# Nanobody mutations against a DUF4911 domain-containing protein

Target, a bacterial DUF4911 domain-containing protein: MKFLTTFKISKGFDGWLQLIDDLQPYMDKYGYKMLFASTNDDETVVYDLGEANDPDMAMKMLSEPDVINMRKEAGVDLESQEVLSTISKHKIW

Starting nanobody, numbered sequentially along the chain: DVQLVESGGGLVQPGGSLRLSCAASGFISSIKEMGWFRQAPGKEREFIGAIMISFDLIYYAVSEKGRFTISRDNSKNTLYLQMNSLRPEDTAVYYCAAARRMTFGGLPSRYDYWGQGTLVTVSS

Structure prediction before any mutation:
Amino acid sequence: MKFLTTFKISKGFDGWLQLIDDLQPYMDKYGYKMLFASTNDDETVVYDLGEANDPDMAMKMLSEPDVINMRKEAGVDLESQEVLSTISKHKIW
Amino acid sequence: DVQLVESGGGLVQPGGSLRLSCAASGFISSIKEMGWFRQAPGKEREFIGAIMISFDLIYYAVSEKGRFTISRDNSKNTLYLQMNSLRPEDTAVYYCAAARRMTFGGLPSRYDYWGQGTLVTVSS
């Protein structure tokens, strides 16, 4: 199942991209895959497209204390997170 | 403004079942997500599960898998929690909550409206 998600960041997009690399073991464990990510001009907001094999396992990943701390340290504002839509189809050119 | 009223709590024996109801009223068109939480004495409020209303998408805390089921009656604006195979550790006040955005994360601070709670006691 694919989710289009947004949230605020305070340490820029490159820092957030490093977070995603560092999170790869957790994403593998919980069956989550980042398909696409983008940011606005001043790099204060992320829009990402993620795929979860199981929404319940994705919820568990986001609840891990280490994941919570890693996201906070990378500048993610956890309170700003919003699901904009579920996604059935996507294409990248 | 949104009001949430839980009902269906009570005393039940171990192994029993209970169905909780949460009736929503007021400006319910603003609600994008509804969920269930519980709080045992002396413990933090614990997420059980929620529904993203626009997508009819239900998700649960992993610890509740298999025993609890969330459903919603759109015609009555009522959220349900079916609890099966109840155990003494399920004793808690159960809260219905609603959010104006789809939050996916089970954080209590992301929920804008809360019911008063309904007590569930599972006796030995």

All structures and binding outcomes here were predicted by a model, and none was measured experimentally.

## 1. F55V and G106P

Together, F55V in CDR2 and G106P in CDR3 were predicted to improve binding over the starting design. Phe55 had rested against target Ser85 and Thr86, and the smaller valine kept only Thr86. Gly106 had only grazed target Met59, whereas proline packed against it. Binder Tyr60 lost its packing against target Asp56.

Proline may have stiffened the loop while adding nonpolar surface, but neither mutation was tested alone, so the credit could not be assigned. This candidate became the reference, the design on which further mutations were made and judged.

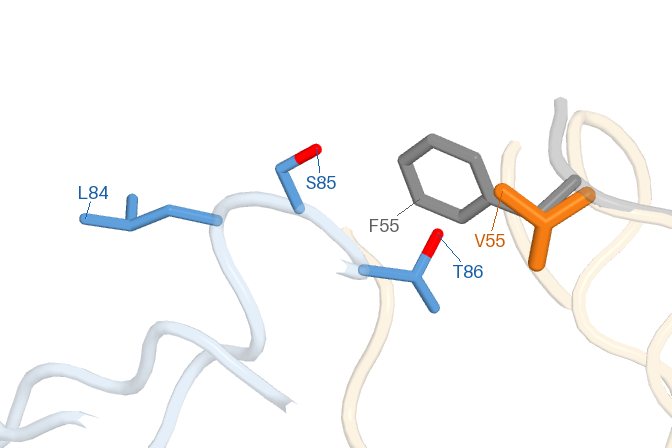
F55V beside target Leu84, Ser85 and Thr86, with the old side chain in gray, the new one in orange and the target residues in blue. Each close-up shows one of several predicted models, with close polar atoms joined by dashes; a bond that most other predictions lack is treated as absent in the text.

## 2. T103V

Predicted affinity was essentially unchanged by T103V in CDR3. Thr103 had formed a backbone hydrogen bond to target Gln81, which the similarly shaped valine only brushed. Meanwhile, binder Arg110 traded a hydrogen bond to the backbone of target Leu78 for one to the backbone of Gln81. These shifts may have balanced out, and the reference kept Thr103.

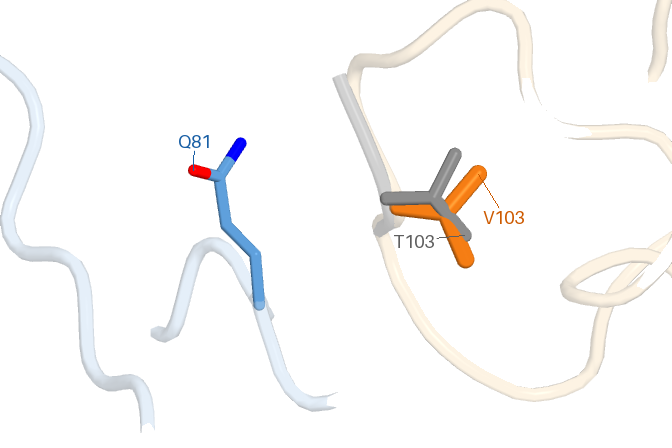
T103V next to target Gln81.

## 3. P106Q

The calculation disfavored P106Q in CDR3. Glutamine still lay against target Met59 and added a hydrogen bond to target Ser63, while binder Met102 gained contact with target Ser85. However, binder Met52 and Leu107 came away from target Val83 and Leu78, respectively, and binder Phe104 lost its backbone hydrogen bond to target Gln81.

The loop shape supported by proline was probably worth more than the new polar contact. Pro106 stayed.

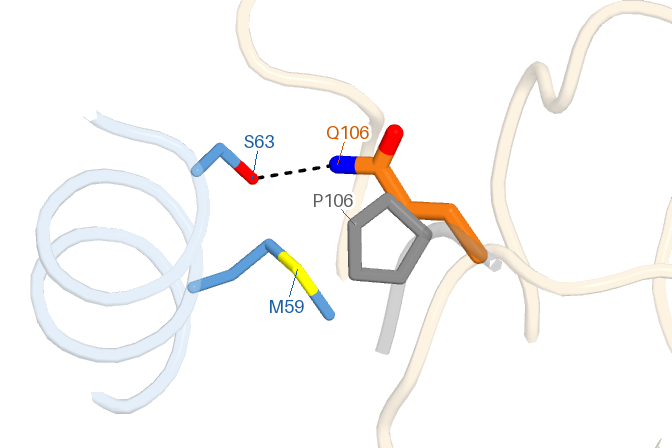
P106Q with target Met59 and Ser63.

## 4. R110A

R110A in CDR3 was expected to enhance affinity greatly. Arg110 had hydrogen-bonded to the backbone of target Leu78 and leaned on Gln81, but it had also held its positive charge close to target Arg71. Alanine made no lasting contact with the target. Elsewhere, binder Arg101 gained a hydrogen bond to the backbone of target Gln81, and binder Pro106 reached target Ser63.

Relief of charge repulsion was the likely explanation, perhaps helped by a better seating of the loop. A side chain could evidently make reasonable contacts and still be a net cost. This candidate became the reference.

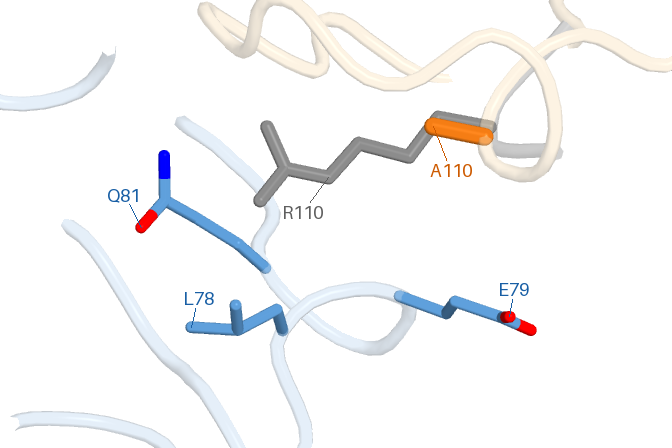
R110A near target Leu78, Glu79 and Gln81.

## 5. L57F

Predicted affinity decreased with L57F in CDR2. Leu57 had sat against target Met1 and Phe3, and phenylalanine kept both while extending to target Pro55. The contacts did not explain the decline, although the rigid ring may have fitted less comfortably than leucine. The mutation was dropped.

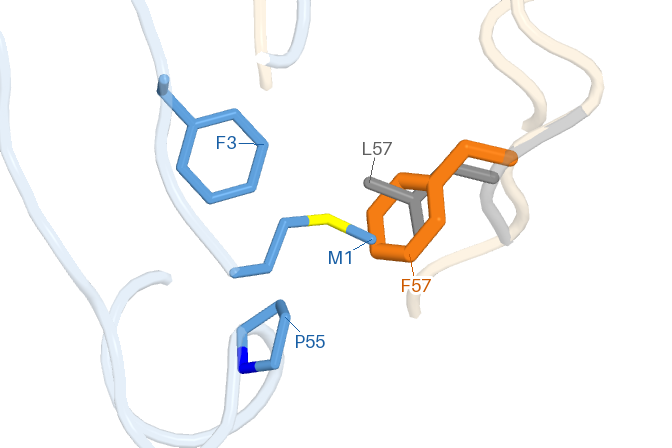
L57F alongside target Met1, Phe3 and Pro55.

## 6. R101Q

R101Q in CDR3 was predicted to impair binding. Arg101 had donated hydrogen bonds to the backbone of target Glu79 and Gln81 while lying along Glu82. The shorter, neutral glutamine preserved only the contact with Glu82.

Arginine's reach and positive charge probably suited this acidic stretch of the target, in contrast to position 110, where the same side chain had faced a like charge. The reference retained Arg101.

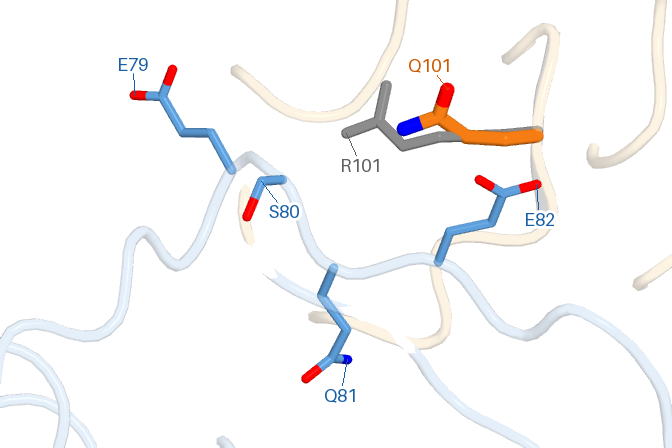
R101Q with target Glu79, Ser80, Gln81 and Glu82.

## 7. Y59F and F104L

The pairing of Y59F in CDR2 with F104L in CDR3 was strongly disfavored by the calculation. Binder residue 59 stayed against target Met59 without its hydroxyl. Phe104 had occupied a hydrophobic pocket formed by target Phe3, Pro55, Ala58, Met59, Leu62 and Val83, of which leucine reached only Phe3 and Leu62. The backbone hydrogen bonds from binder residues 103 and 104 to target Gln81 also disappeared.

An underfilled pocket seemed the likelier cause, though this candidate could not separate the two mutations. Neither was carried forward.

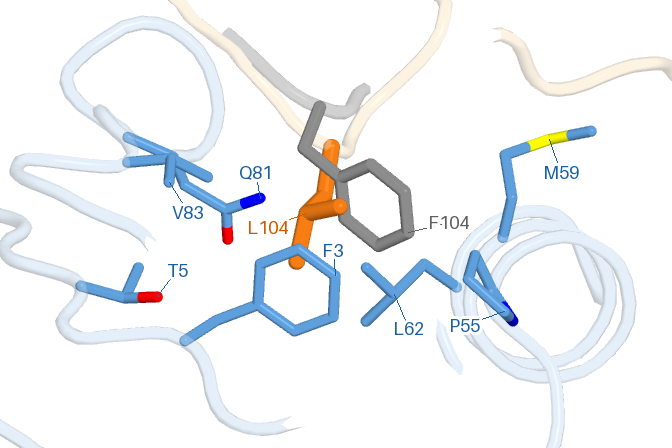
F104L among target Phe3, Thr5, Pro55, Met59, Leu62, Gln81 and Val83.

## 8. F104V

With F104V alone, predicted affinity decreased sharply. Valine lost all of the phenylalanine's pocket contacts and its backbone hydrogen bond, leaving a glancing touch on target Gln81.

The surrounding interface shifted too. Binder Phe47 left target Met59, binder Leu57 exchanged target Met1 for Pro55, and binder Tyr60 lost its backbone hydrogen bond to target Asp56. New contacts from binder Tyr59 to target Asp56 and from binder Val62 to target Ser63 did not compensate. Valine appeared too short to anchor CDR3 in the pocket, and Phe104 was kept.

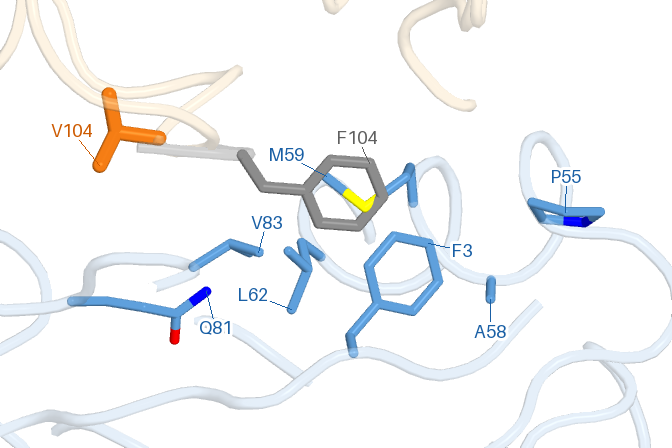
F104V with target Phe3, Pro55, Ala58, Met59, Leu62, Gln81 and Val83.

## 9. M102F

M102F in CDR3 was expected to reduce affinity substantially. Like methionine, phenylalanine packed against target Val83 and formed a main-chain hydrogen bond with its backbone. The only loss was the contact between binder Val55 and target Thr86.

So small a change did not account for so large an effect. One possibility was that the edge of this target strand accommodated a slender, flexible side chain more easily than a bulky ring. Met102 remained.

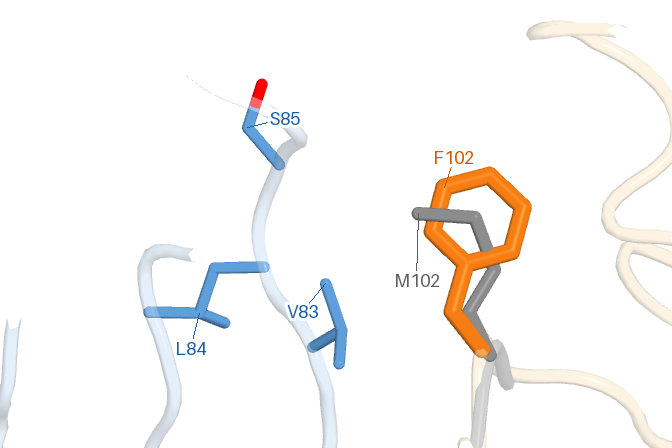
M102F beside target Val83, Leu84 and Ser85.

## 10. I28T

The calculation was largely indifferent to I28T in CDR1. Neither isoleucine nor the more polar threonine made a persistent contact with the target, consistent with a position outside the interface. The reference was left as it was.

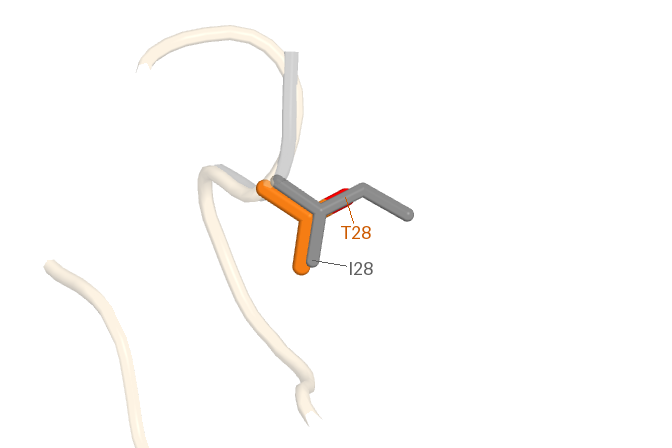
I28T, with no target residue near enough to be shown.

## 11. F104M

F104M in CDR3 was predicted to impair binding severely. Methionine preserved the backbone hydrogen bond to target Gln81 and the contacts with target Phe3, Pro55 and Val83, but it missed Ala58, Met59 and Leu62 on the target helix.

Leucine, valine and methionine had each left some or all of the pocket untouched. Hydrophobicity alone therefore seemed insufficient, and the site probably needed the broad, flat ring. The reference again kept Phe104.

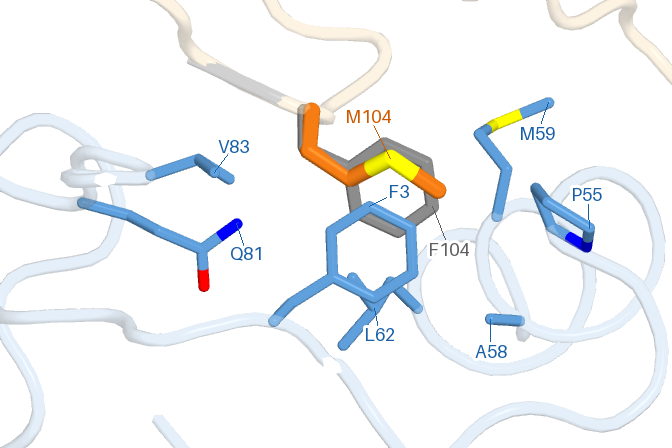
F104M surrounded by target Phe3, Pro55, Ala58, Met59, Leu62, Gln81 and Val83.

## 12. Y59W and M102V

Predicted affinity fell steeply when Y59W in CDR2 was combined with M102V in CDR3. Tryptophan kept target Met59 and added target Asp56, while valine retained both the packing and the backbone pairing with target Val83. Binder Met52 and Leu57 gained contacts with target Thr86 and Pro55, respectively. Against this, binder Phe47 lost target Met59, and binder Lys65 lost its packing and salt bridge with target Asp56.

The larger indole may have displaced these framework residues, or the β-branched valine may have fitted poorly against the strand. The effects could not be separated, and both mutations were set aside.

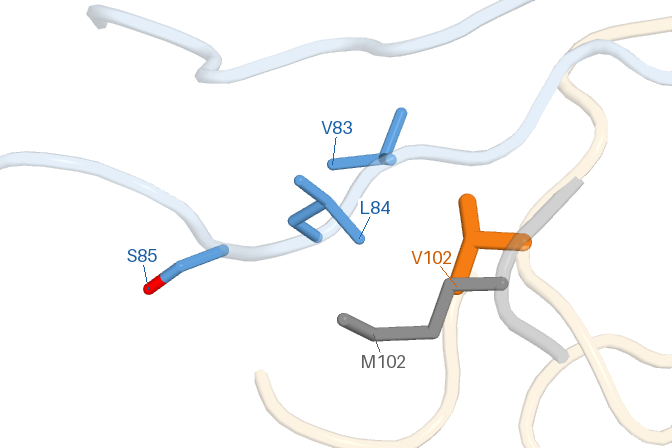
M102V next to target Val83, Leu84 and Ser85.

## 13. G105M

G105M in CDR3 was favored by the calculation. Gly105 had made only faint contact with target Met59 and Gln81, whereas methionine settled against target Leu78 and Gln81. The neighboring binder Phe104 gave up its contact with target Val83.

The long nonpolar side chain probably covered surface that glycine had left open, enough to outweigh that loss. This candidate became the reference.

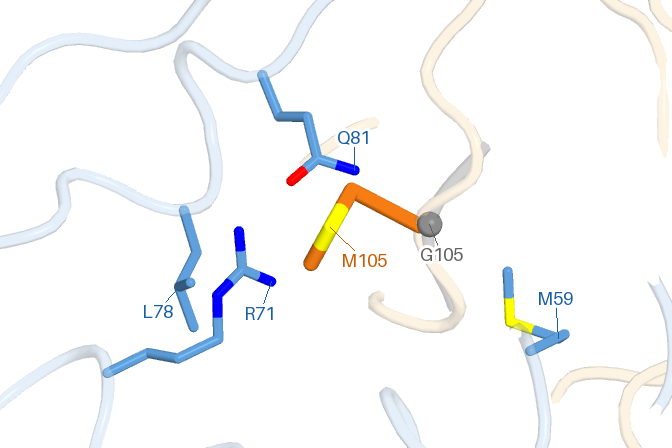
G105M with target Met59, Arg71, Leu78 and Gln81.

## 14. P106L

A large decrease in predicted affinity followed P106L in CDR3. Leucine touched target Met59 and Ser63 just as proline had, so the differences lay elsewhere. Binder Phe47 separated from target Met59, and binder Met105 and Leu107 both lost target Leu78, with Met105 meeting target Glu79 instead.

Both glutamine and leucine had preserved the local contacts while disturbing those of other residues. This suggested that proline mattered mainly through its restraint on the backbone, and it was retained.

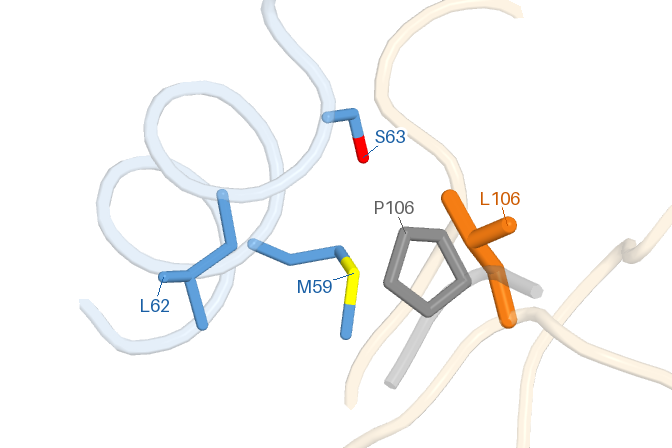
P106L near target Met59, Leu62 and Ser63.

## 15. Y59K

The calculation heavily disfavored Y59K in CDR2. Lysine still lay against target Met59, but the CDR3 contacts changed. Binder Thr103 and Phe104 lost their backbone hydrogen bonds to target Gln81, and binder Pro106 left target Ser63, although binder Met105 gained target Leu62.

A flexible, charged chain was probably a poor substitute for an aromatic face beside the target methionine, and it may have given the adjacent loop less support. Tyr59 stayed in the reference.

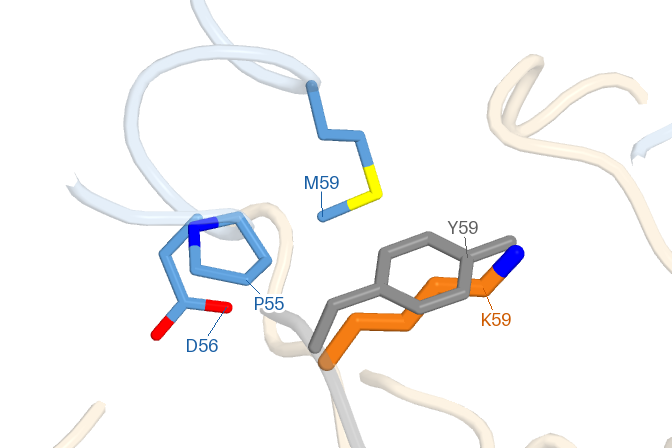
Y59K alongside target Pro55, Asp56 and Met59.

## 16. I58F

I58F in CDR2 left predicted binding about the same. Ile58 had only skimmed target Asp56, and phenylalanine found no stable partner on the target. Binder Met52 picked up a contact with target Phe3, without evident benefit. Position 58 seemed to contribute little despite lying between interface residues, and the mutation was not adopted.

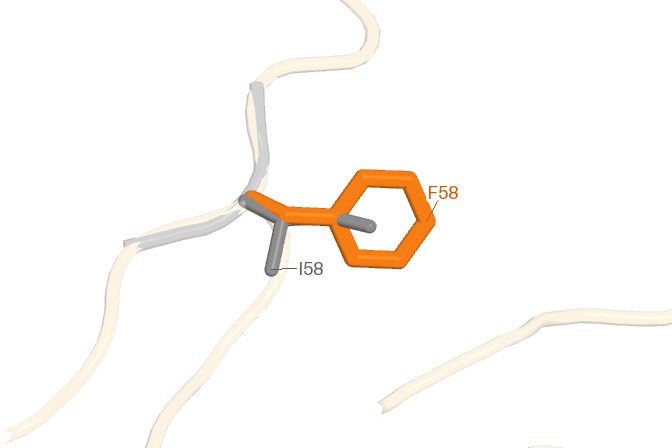
I58F, with no target residue close enough to appear.

## 17. R101I and L107P

R101I and L107P, both in CDR3, were together expected to reduce affinity markedly. Isoleucine stayed against target Glu82 but could not replace arginine's hydrogen bonds to the backbone of target Glu79 and Gln81. Leu107 had packed against target Leu78, whereas proline only grazed Glu79. Binder Met105 moved from target Leu78 and Gln81 to Leu62 and Ile68, and binder Thr103 lost its backbone hydrogen bond to Gln81.

The earlier R101Q result suggested that losing arginine contributed, and a second consecutive proline may have distorted the loop. Their shares remained unknown, and neither mutation was kept.

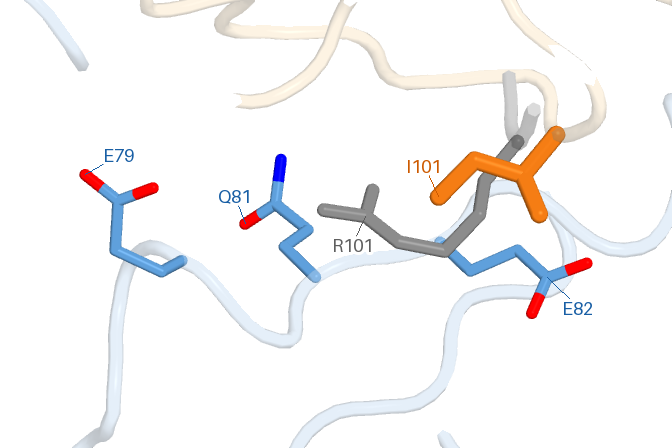
R101I with target Glu79, Gln81 and Glu82.

## Final design

Candidate 13 was the best overall, carrying F55V, G105M, G106P and R110A. It was predicted to bind far better than the starting nanobody, and its interface was modelled with confidence.

Final sequence: DVQLVESGGGLVQPGGSLRLSCAASGFISSIKEMGWFRQAPGKEREFIGAIMISVDLIYYAVSEKGRFTISRDNSKNTLYLQMNSLRPEDTAVYYCAAARRMTFMPLPSAYDYWGQGTLVTVSS

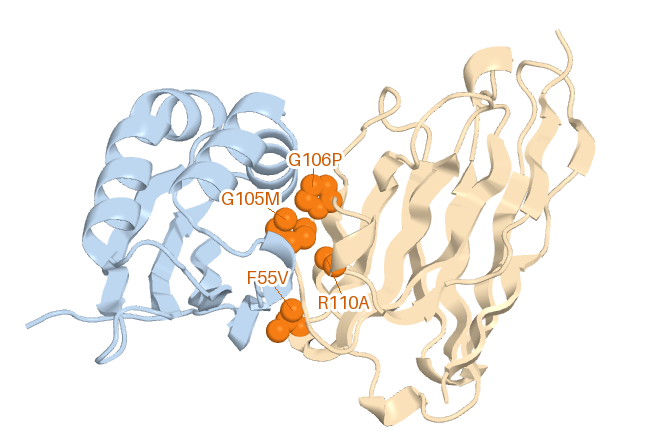
The final complex, with the target in pale blue, the binder in pale orange and the side chains that differ from the start as orange spheres.

## What the target wanted from a binder

The predictions favored an interface carried mainly by CDR3. The clearest preference was for phenylalanine at binder position 104, seated between target Phe3 and the helix bearing Pro55, Ala58, Met59 and Leu62. Arginine at 101 supplied hydrogen bonds to the backbone of target Glu79 and Gln81, and flexible methionine at 102 lay along target Val83. Methionine at 105 and leucine at 107 covered target Leu78, while proline at 106 appeared to hold them in place. At 110, a small neutral side chain was strongly preferred to arginine.

Outside CDR3, the favored designs placed aromatic Phe47 and Tyr59 against target Met59, and leucine at 57 against target Met1 and Phe3. Valine at 55 was compatible with the site, though its own contribution was never isolated. The mutations at binder positions 28, 58 and 103 made little predicted difference.

The calculations argued against smaller or non-aromatic side chains at 104, phenylalanine at 57 or 102, lysine at 59, replacement of Arg101 or Pro106, and positive charge near target Arg71. An added contact was not enough to raise predicted affinity, especially when the surrounding packing and backbone hydrogen bonds suffered for it.